The target here is the anaerobic ribonucleoside-triphosphate reductase-activating protein from Eubacteriales, possibly just one domain of it. It belongs to the family of radical enzymes that switch on the oxygen-sensitive reductase.

Target sequence: MNLQVAGFLEHSTVNGEGFRSVLFVSGCYHNCPDCHNKEMQSFSYGEQTSIQTIYESILKNKPLLDGVTFSGGEPFEQSGALAHLAQLIKKEGLSIWCYSGYTYEVLSKDANKMCLLEQVDVLVDGPFIKEKANSELKYRGSTNQHIYALNHGQIIKCLDEDF

The binder is a 72-residue helical miniprotein, and every candidate below is one or more edits to the best design so far.

Starting binder: NRLNEIYRQRLLDLLDEKLAEGIITEEQRQFNIDRWDKLIEERGVPAQRAYDFFASHLENYPEKEQFARENR

Predicted starting complex, target first:
Amino acid sequence: MNLQVAGFLEHSTVNGEGFRSVLFVSGCYHNCPDCHNKEMQSFSYGEQTSIQTIYESILKNKPLLDGVTFSGGEPFEQSGALAHLAQLIKKEGLSIWCYSGYTYEVLSKDANKMCLLEQVDVLVDGPFIKEKANSELKYRGSTNQHIYALNHGQIIKCLDEDF
Amino acid sequence: NRLNEIYRQRLLDLLDEKLAEGIITEEQRQFNIDRWDKLIEERGVPAQRAYDFFASHLENYPEKEQFARENR
């Protein structure tokens, strides 16, 4: 099972709480005019990588990490593969943060996307909107985006004020 | 233990250098210290392994942080 991967950061402190590896996937349909990484919008950008290879790269640093973040283009356009990878990662005691240009409302109504949403511990939802940008925000770029703690795809808490 | 203290001091020296260069803030410096103590005390990570991880994280930090912020 493969993912279209735009990039991988072994460690980051700005893509979710703690030290996290970050997987950037390629491809999205959002076509955001202010997207900083327009190349990642293409589903042919980057390379096909097996989930086993990505999982092994994460395990290398397991005792040093708090979790893994899915970002890049749109993770929910690769829901099946990412859900499987998330299950492997969570079995190791690492948490899953996921960024999406979709809102929770859209994601929760889509059966194909729900398989990934069920594995996500923290969702940062919504598109970046330049007119609502605020550099003081932690883990999100604009005020329309929200940070949700999830349990099996259901919001258990909005974390916007916790950061 | 002595090895943990040696590597902890090396981390403090590295963080002080990055702070003086303006690469990190005092808040970021303290975050790294708190994280180091958690890894050593709660997870028992070998001190050299932890140091290598922090040193790698801090290498090219302004460029890596900017890339990460732009992709969230």
């Amino acid at each position: 099972m493969n993912l279209q991967v735009a990039g991988f950061l072994e460690h980051s402190t700005v893509n979710g709480e703690g030290f996290r590896s970050v997987l950037f996937v390629s491809g999205c349909y959002h076509n955001c005019p202010d997207c900083h990484n327009k190349e990642m919008q293409s589903f042919s950008y980057g390379e096909q990588t097996s989930i086993q290879t990505i999982y092994e790269s994460i395990l290398k640093n397991k005792p040093l990490l708090d979790g893994v973040t899915f970002s890049g283009g749109e993770p929910f356009e690769q829901s099946g593969a990412l859900a499987h990878l998330a299950q492997l990662i969570k079995k190791e005691g690492l948490s899953i943060w996921c960024y999406s240009g979709y809102t929770y409302e859209v994601l929760s109504k889509d059966a194909n996307k729900m398989c990934l949403l069920e594995q996500v511990d923290v969702l940062v939802d919504g598109p970046f909107i330049k007119e609502k940008a605020n550099s003081e925000l932690k883990y999100r770029g604009s005020t329309n985006q929200h940070i949700y703690a999830l349990n099996h795809g259901q919001i258990i808490k909005c974390l916007d004020e916790d950061f | 233990n002595r090895l943990n203290e040696i590597y902890r001091q090396r981390l403090l020296d590295l963080l002080d250098e990055k702070l003086a260069e303006g690469i990190i803030t005092e808040e970021q410096r303290q975050f790294n210290i708190d994280r180091w103590d958690k890894l050593i005390e709660e997870r028992g990570v070998p001190a050299q392994r932890a140091y290598d991880f922090f040193a790698s994280h801090l290498e090219n930090y302004p460029e890596k942080e900017q890339f990460a912020r732009e992709n969230r």

Structures and binding outcomes alike come from a prediction model; nothing here has been measured at the bench.

In the starting model, binder helices 2, 3 and 4 do the touching. F31, F53, F54 and H57 gather around the target's F19, with H11 and L64 close by. R35 and R43 both form salt bridges with target D66, and E27 forms one with K138. On helix 4, F67 and N71 sit against F24 and M40, while the last residue, R72, reaches V14, Y99 and Y139.

The first candidate is Q28L, on helix 2. Q28L is predicted to make binding no different. Q28 has no steady partner on the target, and L28 only grazes T13. Swapping a polar side chain for an apolar one probably matters little where there is so little to touch. The best design so far stays as it was.

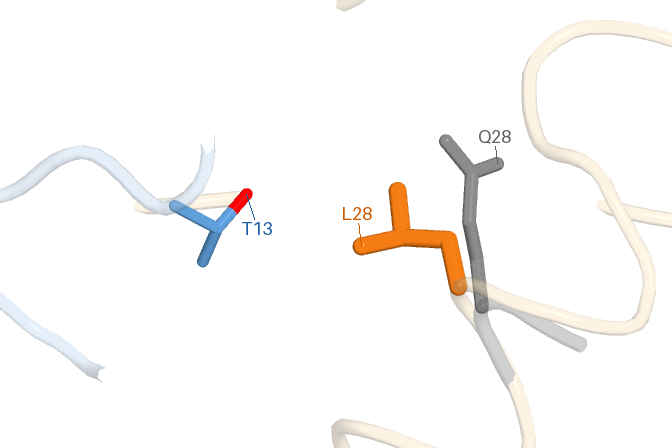
Close-up of Q28L beside target T13, with the old side chain in gray, the new one in orange and the target in blue. These views use one predicted model apiece and draw its polar contacts as dashes; the text follows the consensus of the predictions, so the two can differ.

Next come H57F on helix 3 and N71F on helix 4, together. The H57F and N71F change seems, in the prediction, to do nothing. F57 loses the hydrogen bond to target H11 but keeps packing on H11 and F19 and adds T13. F71 loses the side-chain hydrogen bond to N37, though it still packs on F24 and M40 and its backbone still bonds to S71. The likely reading is that added apolar contact offsets lost polar contact. Neither edit is carried forward.

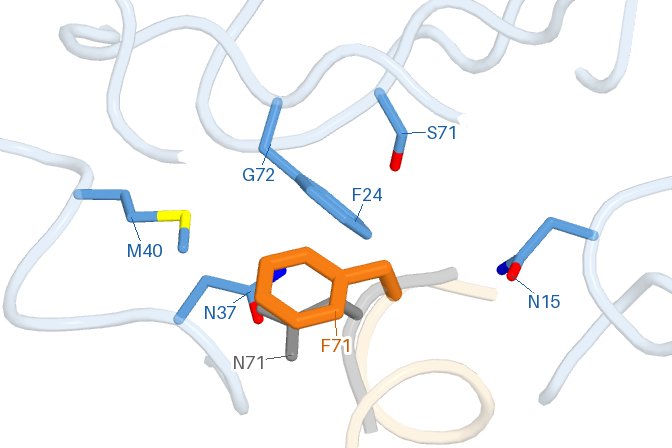
Close-up of N71F, with target residues N15, F24, N37, M40, S71 and G72.

Then R49E, on helix 3. What R49E produces, where the target is concerned, is predicted to be unaltered binding. R49 hydrogen-bonds to N61 and to the backbone of K60, and packs on L64; E49 drops both bonds and just brushes L64. Losing that much at no predicted cost suggests R49's polar contacts count for little here. The best design so far keeps R49.

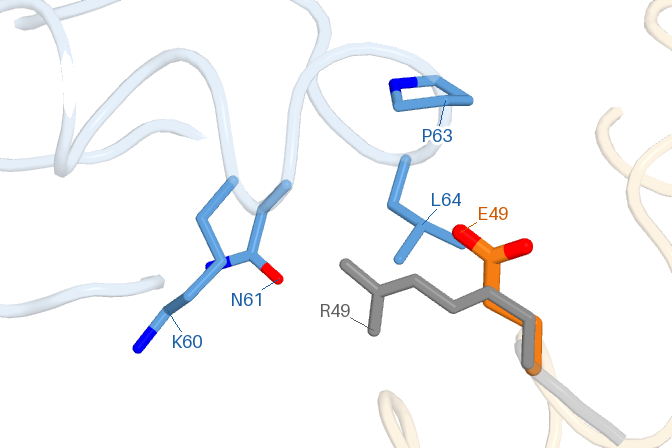
Close-up of R49E, with target residues K60, N61, P63 and L64.

The next candidate combines F53W, S56L and R72M. Given F53W, S56L and R72M, the variant is expected to equal the best design so far in binding the target. W53 holds all of F53's partners and adds L65. L56 gives up a hydrogen bond to H11 but packs on it instead. M72 loses its bond to the backbone of V14, yet stays on Y99 and Y139 and picks up R140. All three new side chains are large and apolar, which probably preserves the packing. None is kept.

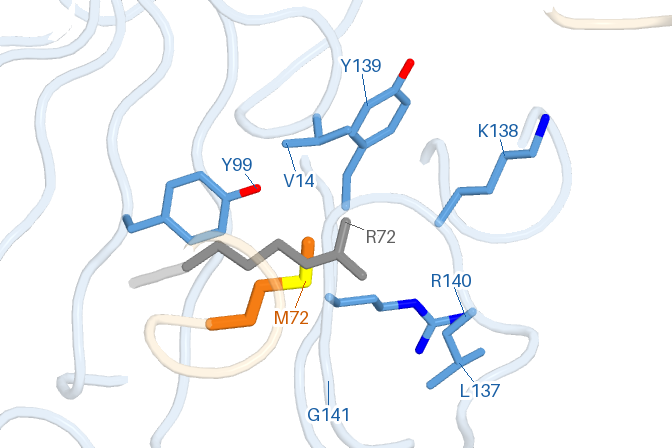
Close-up of R72M, with target residues V14, Y99, L137, K138, Y139, R140 and G141.

Now R35L, F53W and N71Y together. Were the binder to take on R35L, F53W and N71Y, the predicted result would be a loss of binding. The model can't place this candidate reliably, so there are no new contacts to read. What is at stake is clearer: R35 holds D66 and the backbone of L64, and leucine, being apolar, can do neither. That may contribute, but the three edits can't be separated. The best design so far is unchanged.

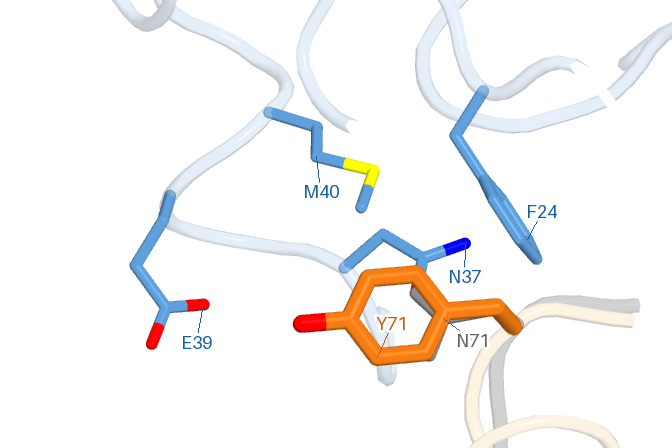
Close-up of N71Y, with target residues F24, N37, E39 and M40.

R43L, K64S and N71V follow. R43L, K64S and N71V are predicted to make binding weaker. Again the pose can't be trusted. In the best design so far, R43 pairs with D66 and bonds to the backbone of P63 and L65, N71 bonds to N37, and K64 only skims H11. Leucine can't replace R43's charge, a plausible part of the loss, though no edit is isolated. All three are dropped.

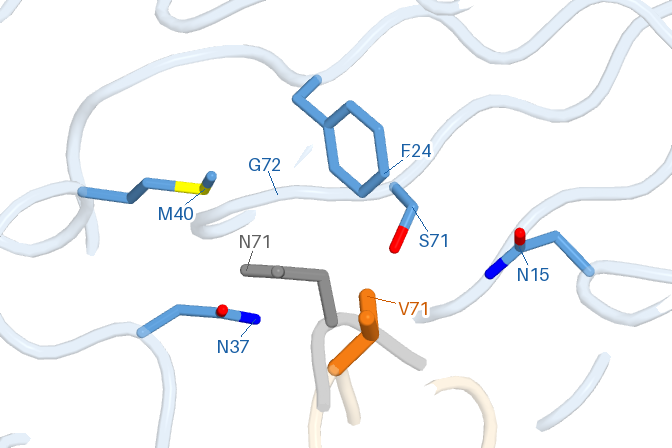
Close-up of N71V, with target residues N15, F24, N37, M40, S71 and G72.

Back on helix 2, the next pair is F31I and K38Q. The F31I and K38Q change seems, by prediction, to do nothing. That is surprising on contacts: F31 packs on T13, G18 and F19, while I31 holds nothing steadily. K38 has only a marginal touch on D66, and Q38 loses it. The contacts don't explain why this costs nothing. The best design so far keeps F31 and K38.

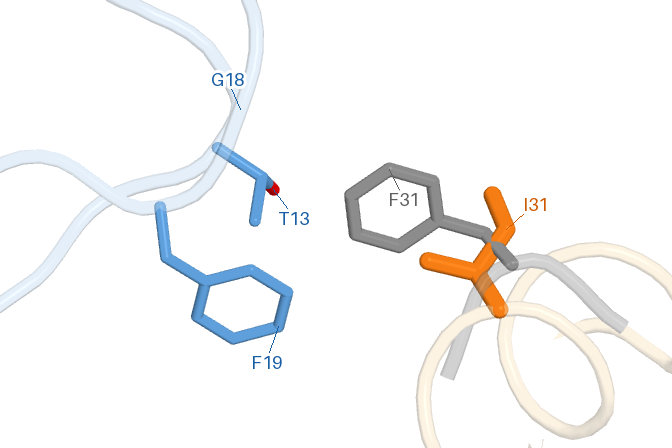
Close-up of F31I, with target residues T13, G18 and F19.

R35H comes alone. What R35H produces, where the target is concerned, is predicted to be much tighter binding. H35 still packs on F19 and still bonds to the backbone of L64, but the salt bridge to D66 is gone. The binder's K38 now forms one with D66, which probably makes up for the lost charge. Some contacts from R49, F53 and S56 disappear too, so the contact list doesn't account for the size of the gain. R35H is carried forward, making this the new best design so far.

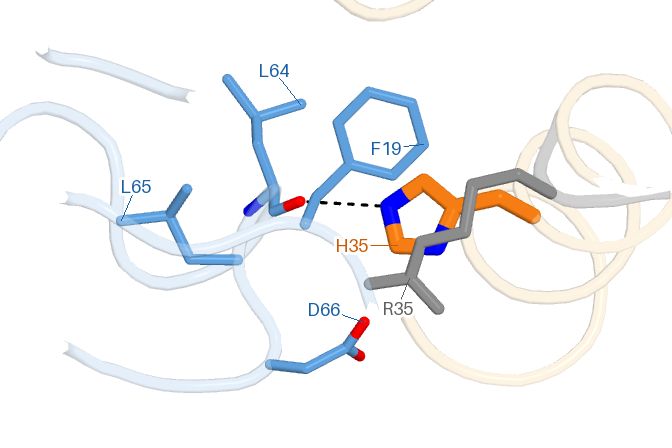
Close-up of R35H, with target residues F19, L64, L65 and D66.

A50L, on helix 3, is next. Given A50L, the variant is expected to fall far short of the best design so far in binding the target. A50 makes only a light touch on L64, and with L50 the model no longer finds a dependable pose. Leucine is much bulkier than alanine, so lack of room is a reasonable guess. A50 stays.

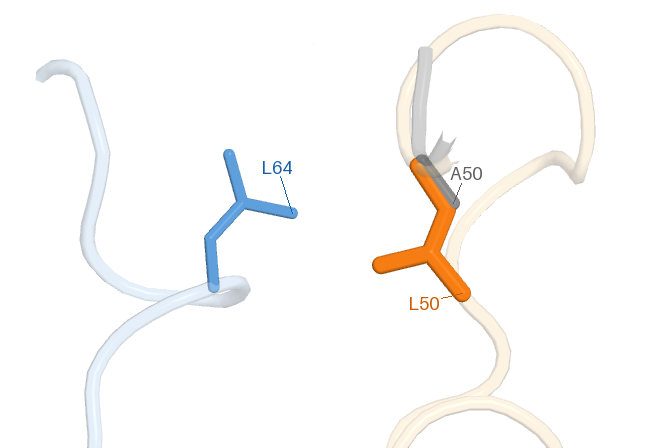
Close-up of A50L, with target residue L64.

Then L3E and A20G, both on helix 1, with H57F. Were the binder to take on L3E, A20G and H57F, the predicted result would be an improvement in binding. Positions 3 and 20 have no steady target contact before or after. F57 trades H57's hydrogen bond to H11 for packing on H11, T13 and F19, and S56 regains its bond to H11. An apolar ring may suit this patch, but the helix 1 edits could also be contributing. All three are carried forward.

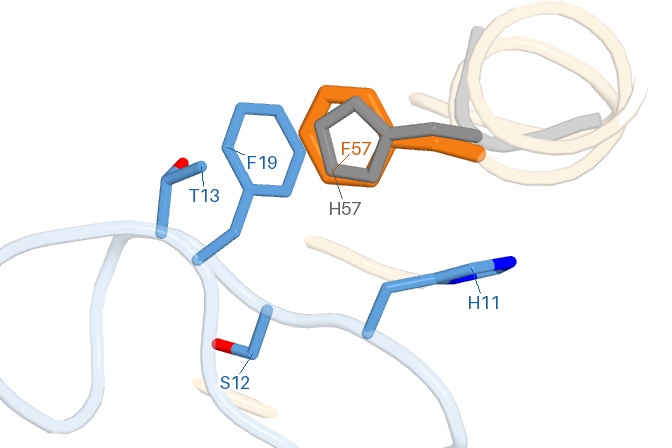
Close-up of H57F, with target residues H11, S12, T13 and F19.

E70D, on helix 4, is a small edit. E70D is predicted to make binding no different. E70 packs on H36; the shorter D70 only grazes H36 and N37. The charge is the same, and this contact probably carries little weight. E70 stays.

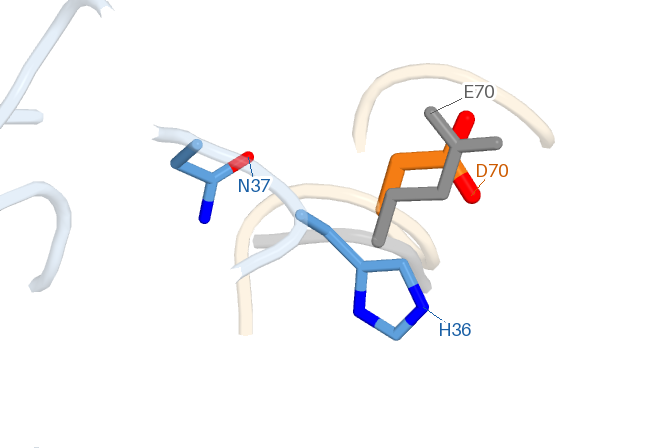
Close-up of E70D, with target residues H36 and N37.

The next candidate carries F53K, F54N and R72V. The F53K, F54N and R72V change seems, in the prediction, to hurt badly. K53 keeps H11 and L64 but loses F19 and L65, N54 lets go of F19, and V72 retains only Y99. Putting a charged and a polar side chain where two aromatics faced F19 likely weakens the apolar core, though R72V may share the blame. The best design so far is untouched.

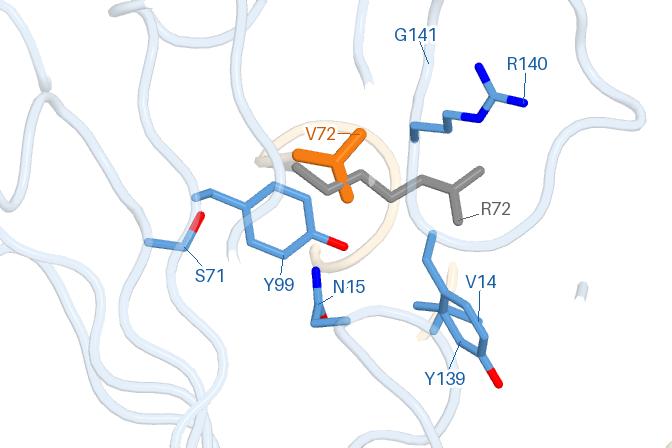
Close-up of R72V, with target residues V14, N15, S71, Y99, Y139, R140 and G141.

R69I, on helix 4, is a single edit. What R69I produces, where the target is concerned, is predicted to be tighter binding. Both R69 and I69 pack on V14, and an apolar side chain is probably the better match for valine. Nearby, E65 gains hydrogen bonds to S12 and to the backbone of T13. R69I is carried forward.

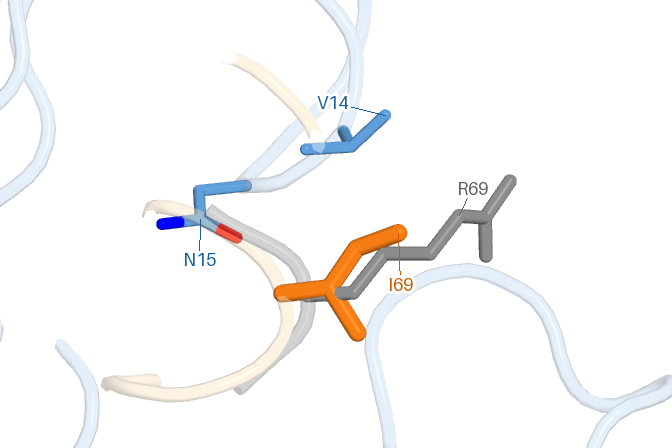
Close-up of R69I, with target residues V14 and N15.

F53M and F67Y come together. Given F53M and F67Y, the variant is expected to equal the best design so far in binding the target. M53 keeps H11, F19 and L64 and loses only L65; Y67 still packs on F24 and M40. Both replacements remain large and mostly apolar, which likely explains the tolerance. Neither is kept.

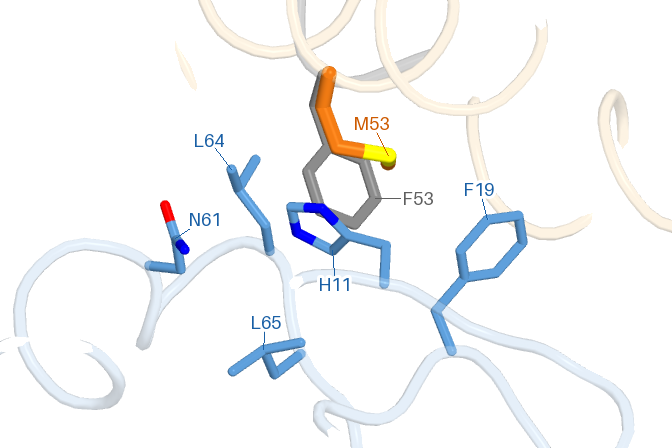
Close-up of F53M, with target residues H11, F19, N61, L64 and L65.

Now E27H, on helix 2, with R43Q at its far end. Were the binder to take on E27H and R43Q, the predicted result would be a large loss of binding. H27 gives up the salt bridge to K138, and Q43 loses both the one to D66 and the bonds to the backbone of P63 and L65. Removing two charge pairs at once is the likely cause, with no way to split it between them. E27 and R43 stay.

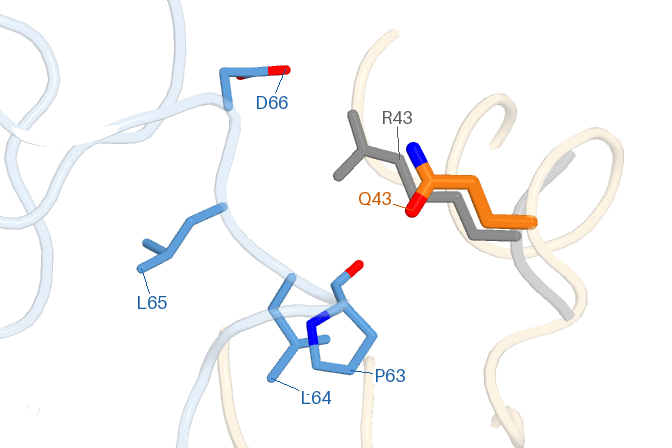
Close-up of R43Q, with target residues P63, L64, L65 and D66.

Finally, Q28L returns, paired with R49W. Q28L and R49W are predicted to make binding stronger. L28 again only skims T13. W49 drops R49's bond to the backbone of K60 but packs on both P63 and L64, and N32 now packs on F19. A broad aromatic probably suits that apolar pair. Q28L alone did nothing in the starting design, which points towards W49 without proving it. Both are carried forward.

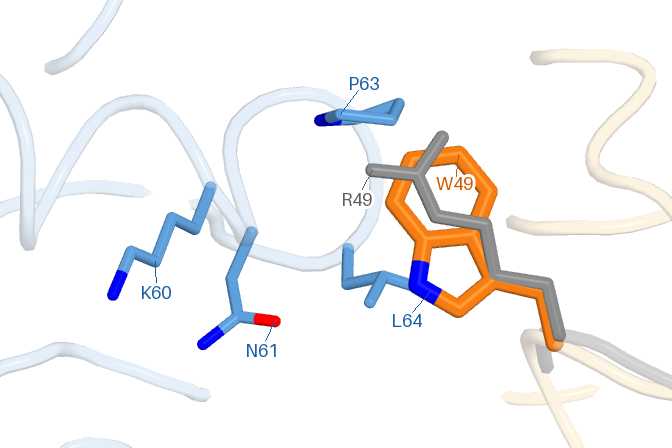
Close-up of R49W, with target residues K60, N61, P63 and L64.

That last candidate is the overall best, predicted to bind far better than the start. It carries L3E, A20G, Q28L, R35H, R49W, H57F and R69I.

Final binder: NRENEIYRQRLLDLLDEKLGEGIITEELRQFNIDHWDKLIEERGVPAQWAYDFFASFLENYPEKEQFAIENR

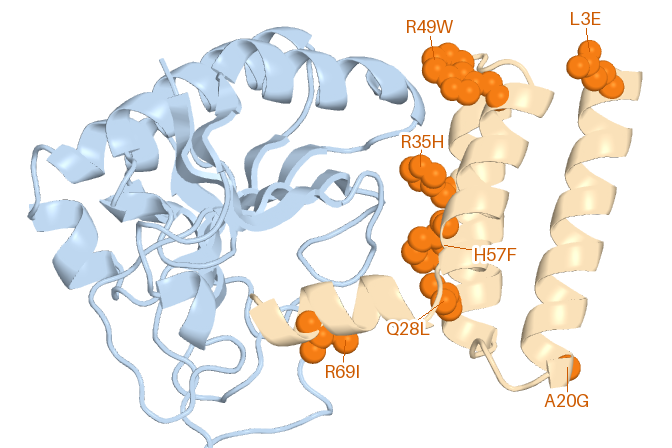
The whole final complex, with the target in pale blue, the binder in pale orange and the side chains that differ from the start as orange spheres.

So what does this target want? The predictions favor an apolar centre facing F19, H11 and L64. Position 53 accepts F or M, and W in one of two combinations, while K appears only in a candidate that fares badly. F at 57 fits the same patch, and W at 49 looks good against P63 and L64, though both improvements arrived with other edits. I at 69 is better supported, since it was tried alone against V14.

Around that centre, keep the charges paired: E27 with K138, and R43 and K38 with D66. Both candidates that replace R43 are predicted to lose binding, always with company. K38Q cost nothing before H35 was in place, so K38's value now is a guess. At 35, H is the clearest single gain, and it keeps the bond to L64's backbone.

On helix 4, keep an aromatic at 67 over F24 and M40. N71 is a sensible default for its bond to N37, although F was tolerated there. R72 is worth keeping, but M passed in one combination.

Above all, avoid bulk at A50, the one lone edit predicted to do serious harm, and be wary of polar replacements at 53 and 54. Don't rely on contact counts alone either: F31I lost its contacts with no predicted penalty.